# A nanobody against a dinitrogenase cofactor biosynthesis protein

The target is the dinitrogenase iron-molybdenum cofactor biosynthesis domain-containing protein from unclassified Candidatus Melainabacteria.

Target sequence: MKFAIPTENDKLCQHFGSCKLFTFIEVNEATKEIISQETKTPSGHCHEYMTGWVTENNADIIIAGGMGVPAQQMLKEKGIKVIVGASVKAPEELVKDYLNDSLELVSNSCSCGCNH

Starting nanobody, numbered sequentially along its chain: QVQLVESGGGLVQAGGSLRLSCAVSGRSSLLYDIGWFRQAPGKEREFVAGIKGTSGRTYVADSAKGRFTISRDNAKNSVYLQMDSLKPEDTALYYCAATDEVLPSGGPGPEDYDYWGQGTQVTVSS

Predicted structure:
């Protein structure tokens, strides 16, 4: 299972569309252990290209802070699980929190269907 | 892309136990909220139990509370429904279902799930 985290200064970049780096973390699904971590510069020029770049890197899930609804929709249509509202933390901490059911999210997008 | 295959159904005496399996393939089960539904002849499909993707938090319908337990095995990419103290009214076709969306308030219904298995029959006699 492969995570994508928009990254700035070795931490979550709060705005998906303006981030200059992505961290990709691969996890062994049976053990929940991190296998590898790589931080890359997107080669794109716009929001649409950035969603394509995340997809081309075989990400299964993205953990982000803020992300526009069009970008969320594009990623979901490509079969990527989209988590928004995460706090500014190191990418590996966010992945561990997610896998241990301790990831805290600041919800601003869903008042009628969100479960905690 | 994701595929679900149920197994472990069969004929069992009232008061007996049965374990259903939902094998998940194509993608990790950790990406999905997975639920068990059942449908008796002439009735609507109803929720039985569910498990949240990575949280592992479980939900069990009132009709099954204290008798049914849902669990996940990450190594086998599978979800299980342990059914104890079975009653004749538990007789139904049991389906495994999955969604990668946030479920709406008001509880899970079949319309909230996008991927379905073909079902496995459970028959509880006398």
């Amino acid at each position: 299972m492969k995570f994508a985290i928009p990254t700035e200064n070795d931490k979550l970049c709060q705005h998906f569309g303006s981030c200059k780096l992505f961290t990709f973390i691969e996890v062994n699904e049976a053990t929940k252990e991190i296998i590898s971590q790589e931080t890359k510069t997107p080669s794109g020029h716009c929001h649409e290209y950035m969603t394509g770049w995340v997809t081309e890197n075989n990400a299964d899930i993205i953990i982000a802070g803020g992300m526009g609804v069009p970008a969320q929709q594009m990623l979901k249509e490509k079969g990527i699980k989209v988590i928004v509202g995460a706090s500014v933390k190191a990418p590996e901490e966010l992945v561990k929190d997610y896998l241990n059911d301790s990831l805290e999210l600041v919800s601003n997008s869903c008042s009628c269907g969100c479960n905690h | 892309q994701v595929q679900l295959v149920e197994s472990g159904g069969g004929l069992v005496q009232a008061g007996g136990s049965l374990r259903l399996s939902c094998a998940v393939s194509g993608r990790s089960s950790l990406l999905y909220d997975i639920g068990w539904f059942r449908q008796a002849p002439g009735k609507e499909r109803e929720f039985v139990a569910g498990i949240k993707g990575t949280s592992g938090r479980t939900y069990v319908a009132d009709s099954a509370k204290g008798r049914f337990t849902i669990s996940r095995d990450n190594a086998k990419n599978s979800v299980y429904l342990q059914m104890d103290s079975l009653k004749p009214e538990d007789t139904a076709l049991y389906y495994c279902a999955a969604t990668d969306e946030v479920l709406p308030s008001g509880g899970p219904g079949p319309e909230d799930y996008d991927y379905w298995g073909q079902g496995t029959q459970v028959t509880v006699s006398s």

All structures and outcomes here come from computation, not from experiment.

## The three CDR loops

Round 1 makes S28K, T54I and S105A, one substitution in each binder CDR. For the complex, this is a predicted affinity-reducing change. Neither design docks reliably, so contacts cannot explain the difference. The starting design remains the template, the best design so far, on which each round builds.

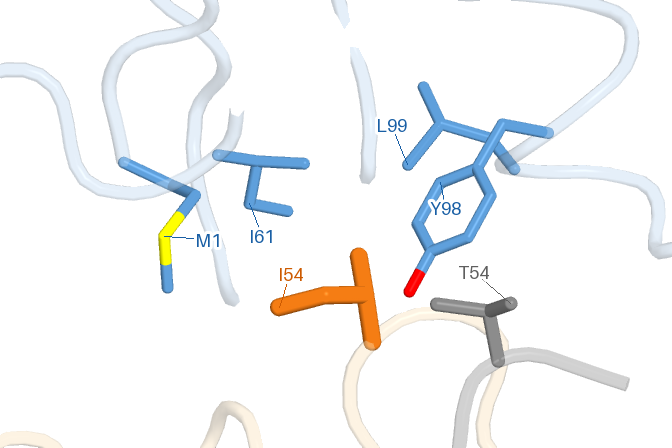
T54I near target M1, I61, Y98 and L99, with the old side chain gray, the new one orange and target residues blue. Only one of the repeated predictions is pictured each time, with dashes for its possible hydrogen bonds; some don't hold up in repeat predictions, and the text doesn't count them.

Under R27D and P104Y in round 2, predicted affinity goes down. Reversing a CDR1 charge and replacing a CDR3 proline still leave the binder without a dependable placement, and the template stays.

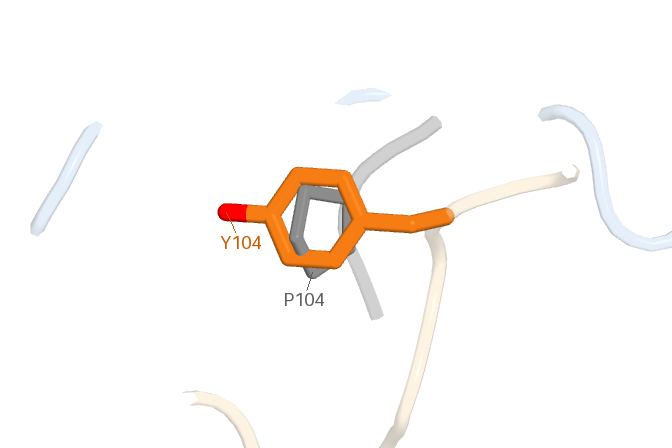
P104Y, with the old binder laid onto the new pose and no target residue near enough to draw.

With T54P, G106P and G107P in round 3, the binder is predicted to bind more tightly. A defined pose emerges, in which CDR2's P54 rests against target Y98 and L99 and makes a backbone hydrogen bond to target K32. Proline offers a nonpolar ring and a restricted backbone, which plausibly suit this hydrophobic patch. The new CDR3 prolines make no lasting contact but may stiffen their loop, so credit cannot be assigned. All three enter the template.

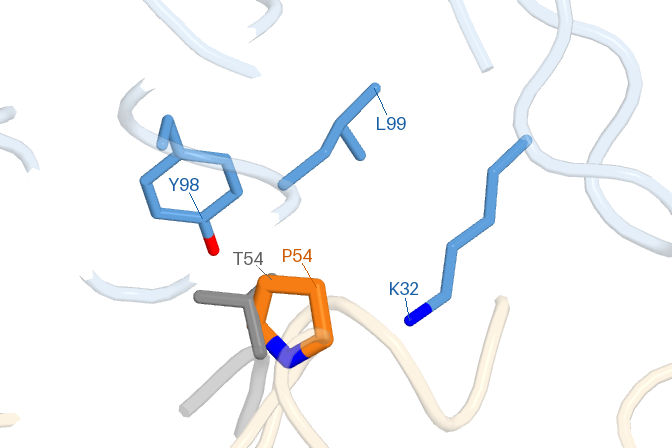
T54P with target K32, Y98 and L99.

## The surface around target M1, K81 and Y98

Round 4 tests R27K and L31F, and the computed annotation is affinity-reducing. In the template, binder R27 hydrogen-bonds to the backbone of target G79. Binder L31 lies against target M1 and K81, with a backbone hydrogen bond to the latter. The variant's placement is uncertain, perhaps because lysine lacks arginine's reach or phenylalanine is too bulky.

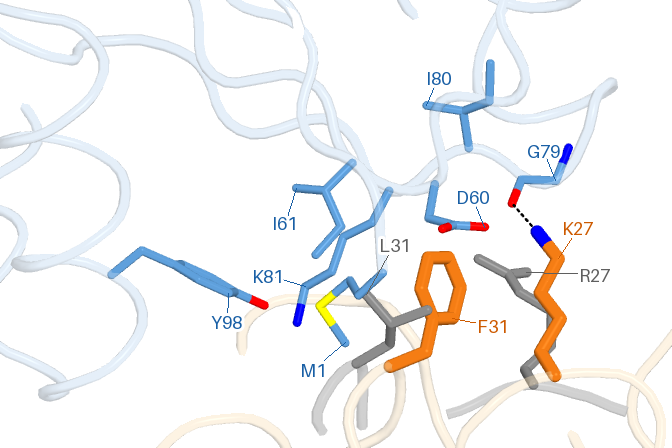
L31F and R27K near target M1, I61, G79 and K81.

In round 5, P54I with P107G likely disfavors complex formation, as modelled. Binder P54's contacts with target K32, Y98 and L99 give way to an unresolved pose. Isoleucine is also nonpolar, so proline's shape may matter, although the glycine could instead loosen CDR3.

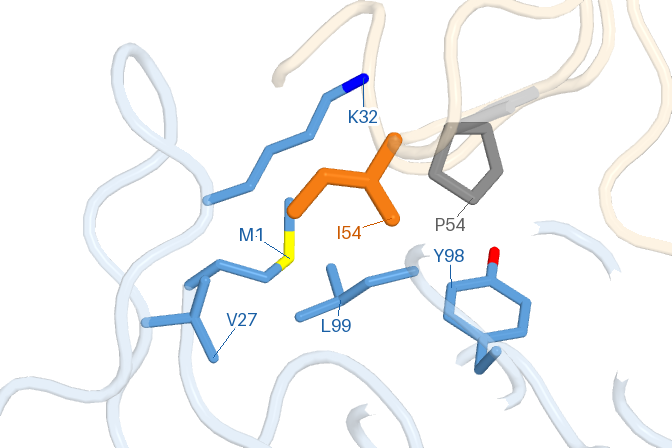
P54I near target K32, Y98 and L99.

Round 6 combines R27G, L30Y and R57K. For the binder in complex with the target, the change is predicted to be strongly affinity-reducing. The template sets L30 against target M1 and E29, and R57 in a salt bridge with target D101. The variant has no clear docking. Glycine removes the side chain that reaches toward target G79, and tyrosine may crowd the leucine's site.

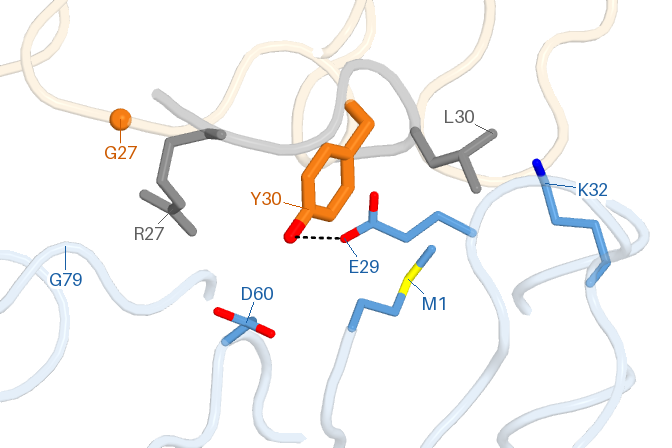
L30Y and R27G near target M1, E29 and G79.

Under S28E, L31Y and P54V in round 7, expected affinity falls. Binder S28 hydrogen-bonds to target E29 in the template, so glutamate there may bring like charges together. The nonpolar contacts of binder L31 and P54 are also at stake, and no trustworthy pose remains to separate these effects.

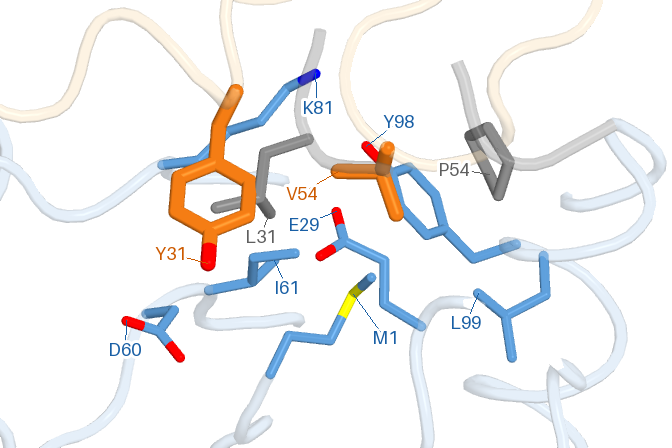
L31Y and P54V near target M1, K81, Y98 and L99.

With P54I, P104R and P107G in round 8, the modelled binder appears to bind far less tightly. This is round 5 plus P104R, again without a settled pose. Binder P104 has no persistent target contact, so any added cost may come from loop shape or the new charge.

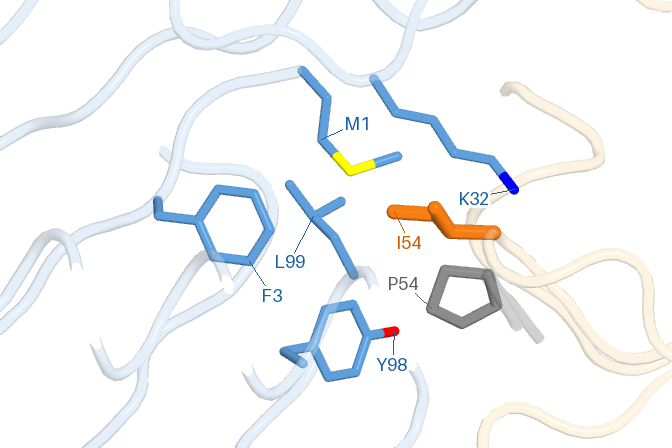
P54I near target M1, F3, K32, Y98 and L99.

## Target D101 and the K81 strand

Round 9 brings K52R and D100S, whose predicted annotation is affinity-reducing. In the template, binder K52 leans on target D101 and binder D100 on target K81. The variant cannot be placed reliably. Both original pairs are oppositely charged, so serine may forfeit an attraction, while arginine keeps its charge but may fit differently. The round 3 design is still the template.

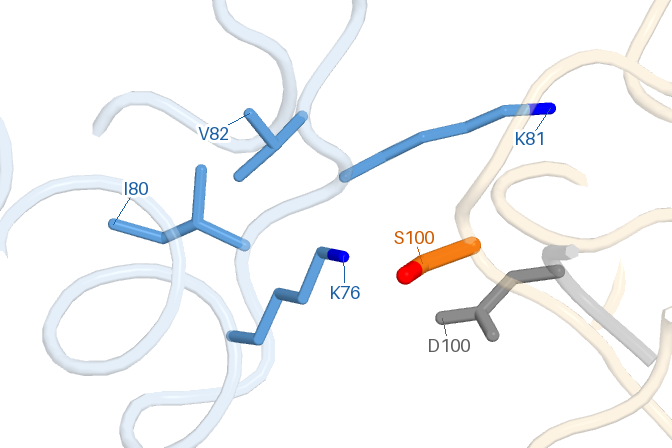
D100S near target K76, I80, K81 and V82.

In round 10, S55A with P108V is predicted to favor complex formation strongly. Binder S55 touches and hydrogen-bonds to target D101. A55 sits against both target N100 and D101 and makes a backbone hydrogen bond to D101, so a small methyl group may suit this spot better than a hydroxyl. Binder V108, like the proline before it, makes no regular contact, though it could act through loop shape. The gain comes despite the loss of binder R57's salt bridge, and both substitutions join the template.

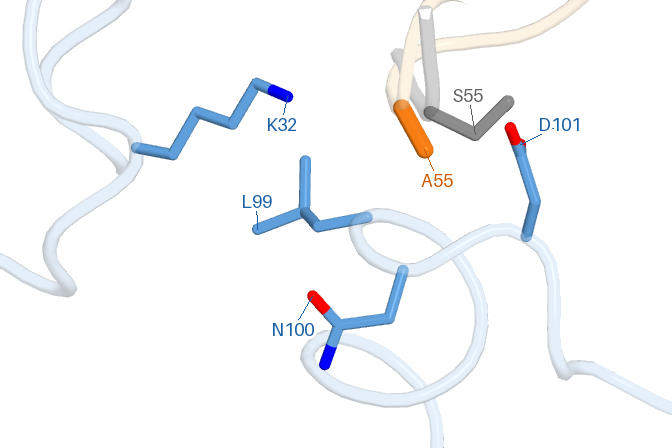
S55A with target K32, L99, N100 and D101.

Round 11 introduces R27N, G53A and D100Y. For the complex, this is computed to be a sharply affinity-reducing change. With the pose now undefined, several causes are possible. Asparagine may be too short to reach target G79, alanine adds bulk where binder G53 grazes target D101, and tyrosine removes a negative charge beside target K81.

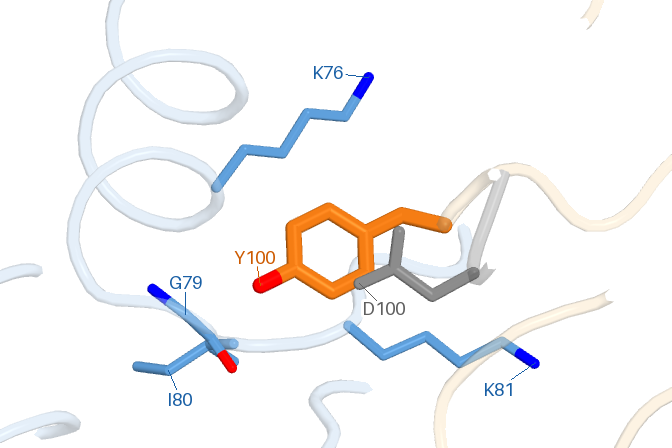
D100Y near target K76, G79, I80 and K81.

Under Y32F, R57Y and D112E in round 12, predicted affinity goes up. None of the new residues holds a stable target contact, and of the old ones only R57 brushes target D101. Elsewhere, binder R27 now nestles against target G79, while binder S28 loses its close fit to target E29 but keeps the hydrogen bond. These shifts do not clearly explain the gain. All three substitutions are carried forward.

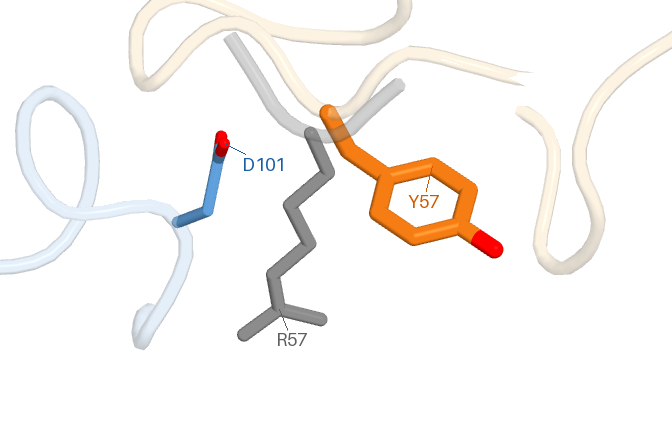
R57Y with target D101.

## CDR1 beside target E29 and G79

With R27Y and S28R in round 13, the binder is expected to bind much less tightly. The template's hydrogen bonds to target G79 and E29 can no longer be assigned, as the docking is uncertain. Arginine might seem a natural partner for target E29, but it may not fit a serine's space, and tyrosine may substitute poorly at target G79.

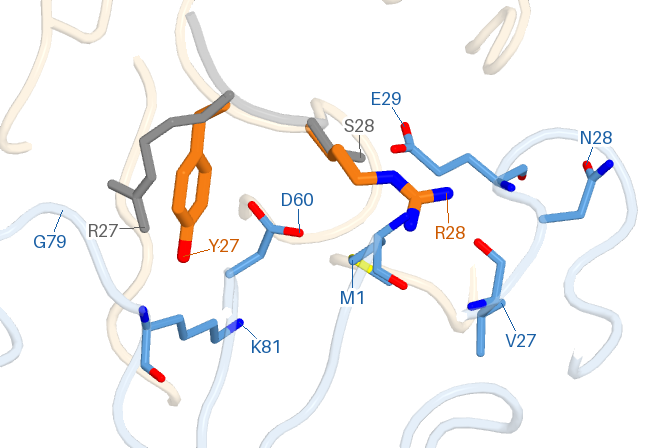
R27Y and S28R, laid onto the earlier design's pose, near target E29, D60 and G79.

For S28R and L30D in round 14, the computed annotation is strongly affinity-reducing. Aspartate replaces the leucine lying against target M1 and E29, and no convincing pose results. It plausibly gives up nonpolar contact and repels target E29, although S28R, shared with the previous round, could also be responsible.

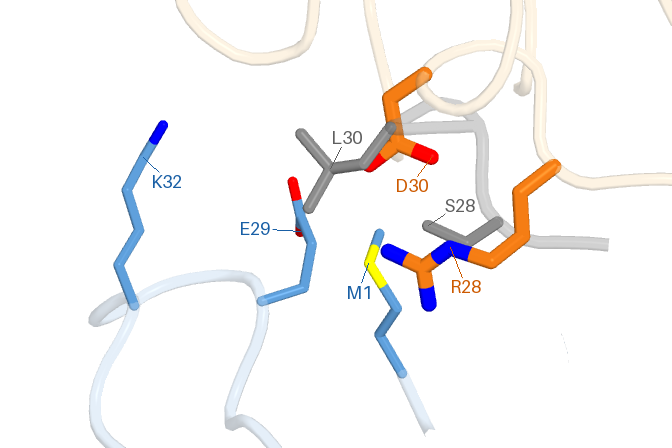
L30D and S28R near target M1, E29 and K32.

## CDR2 and its neighboring loops

In round 15, G56S with D100G is predicted to disfavor complex formation greatly. Here the pose stays defined. Binder positions 56 and 100 still only skim target D101 and K81, respectively, and binder L31 gains contact with target D60. The contacts do not account for the drop; changes to and from glycine may alter loop flexibility.

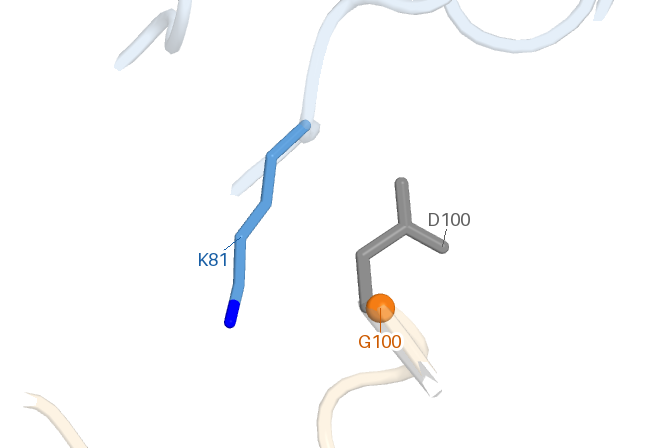
D100G with target K81.

Round 16 makes R27Y, P54R and E101S. For the complex, the variant is a large affinity-reducing change in the prediction. Serine cannot keep binder E101's salt bridge to target K76, arginine brings charge to the target's Y98 and L99 patch, and binder R27's hold on target G79 is disturbed. Any of these could explain why no firm pose is found.

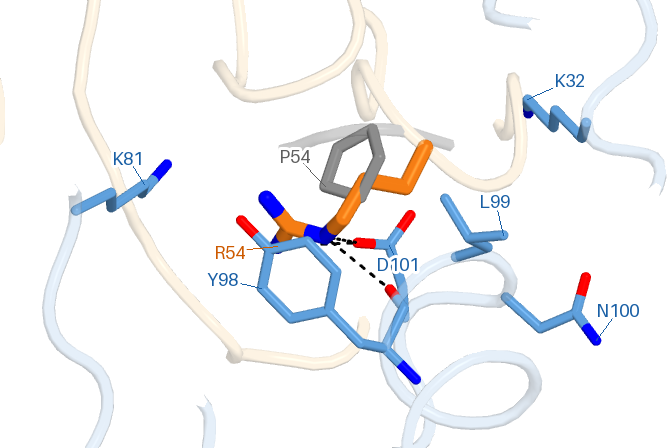
P54R near target K32, Y98, L99 and D101.

Under L30I, G53V and P54I in round 17, modelled affinity drops steeply. All three new side chains branch close to the backbone, and the binder's placement becomes doubtful. Such bulk may fit poorly where the template's leucine meets target M1 and E29, its glycine approaches target D101, and its proline meets target Y98 and L99.

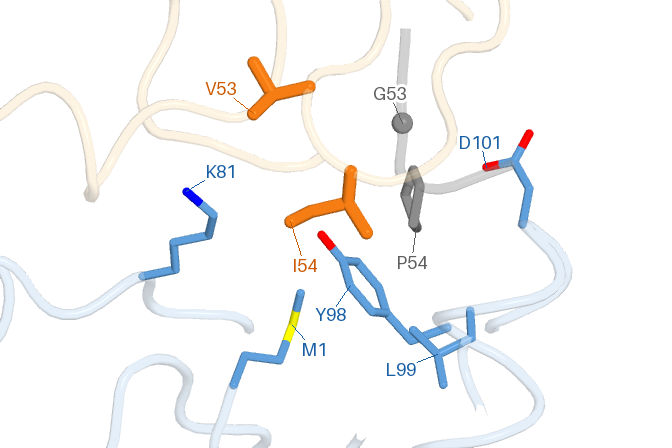
P54I and G53V near target Y98, L99 and D101.

## The whole interface

The best design is the round 12 template, predicted to bind far better than the start. It carries Y32F, T54P, S55A, R57Y, G106P, G107P, P108V and D112E.

Final sequence: QVQLVESGGGLVQAGGSLRLSCAVSGRSSLLFDIGWFRQAPGKEREFVAGIKGPAGYTYVADSAKGRFTISRDNAKNSVYLQMDSLKPEDTALYYCAATDEVLPSPPVGPEEYDYWGQGTQVTVSS

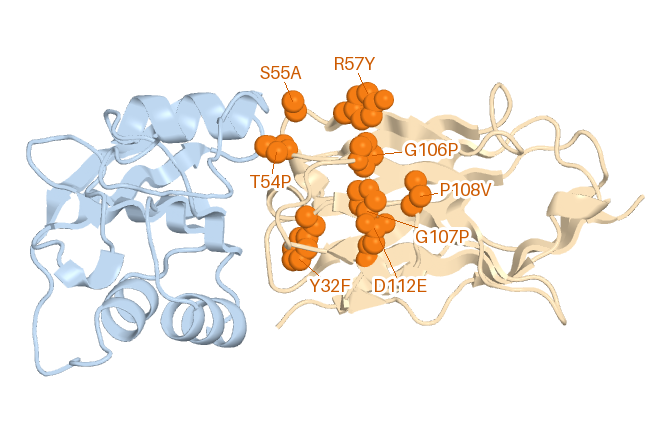
The final complex, with the target pale blue, the binder pale orange and side chains that differ from the start as orange spheres.

In CDR1, the predictions favor a long hydrogen-bond donor, R27, for the target G79 backbone, and a small polar S28 for target E29. They also favor leucines, with L30 against target M1 and E29, and L31 against target M1, I61 and K81. In CDR2 they favor compact nonpolar residues, with P54 on target Y98 and L99 and A55 on target N100 and D101, supported by backbone hydrogen bonds to target K32 and D101. In CDR3, acidic E101 pairs with target K76, and every variant replacing binder D100 fares worse.

The predictions argue against aromatic residues at binder positions 27, 30 and 31, charged ones at 28, 30 and 54, added bulk at 53, and replacing R27 or P54. Because every round changes several residues together, these preferences for single positions remain inferences.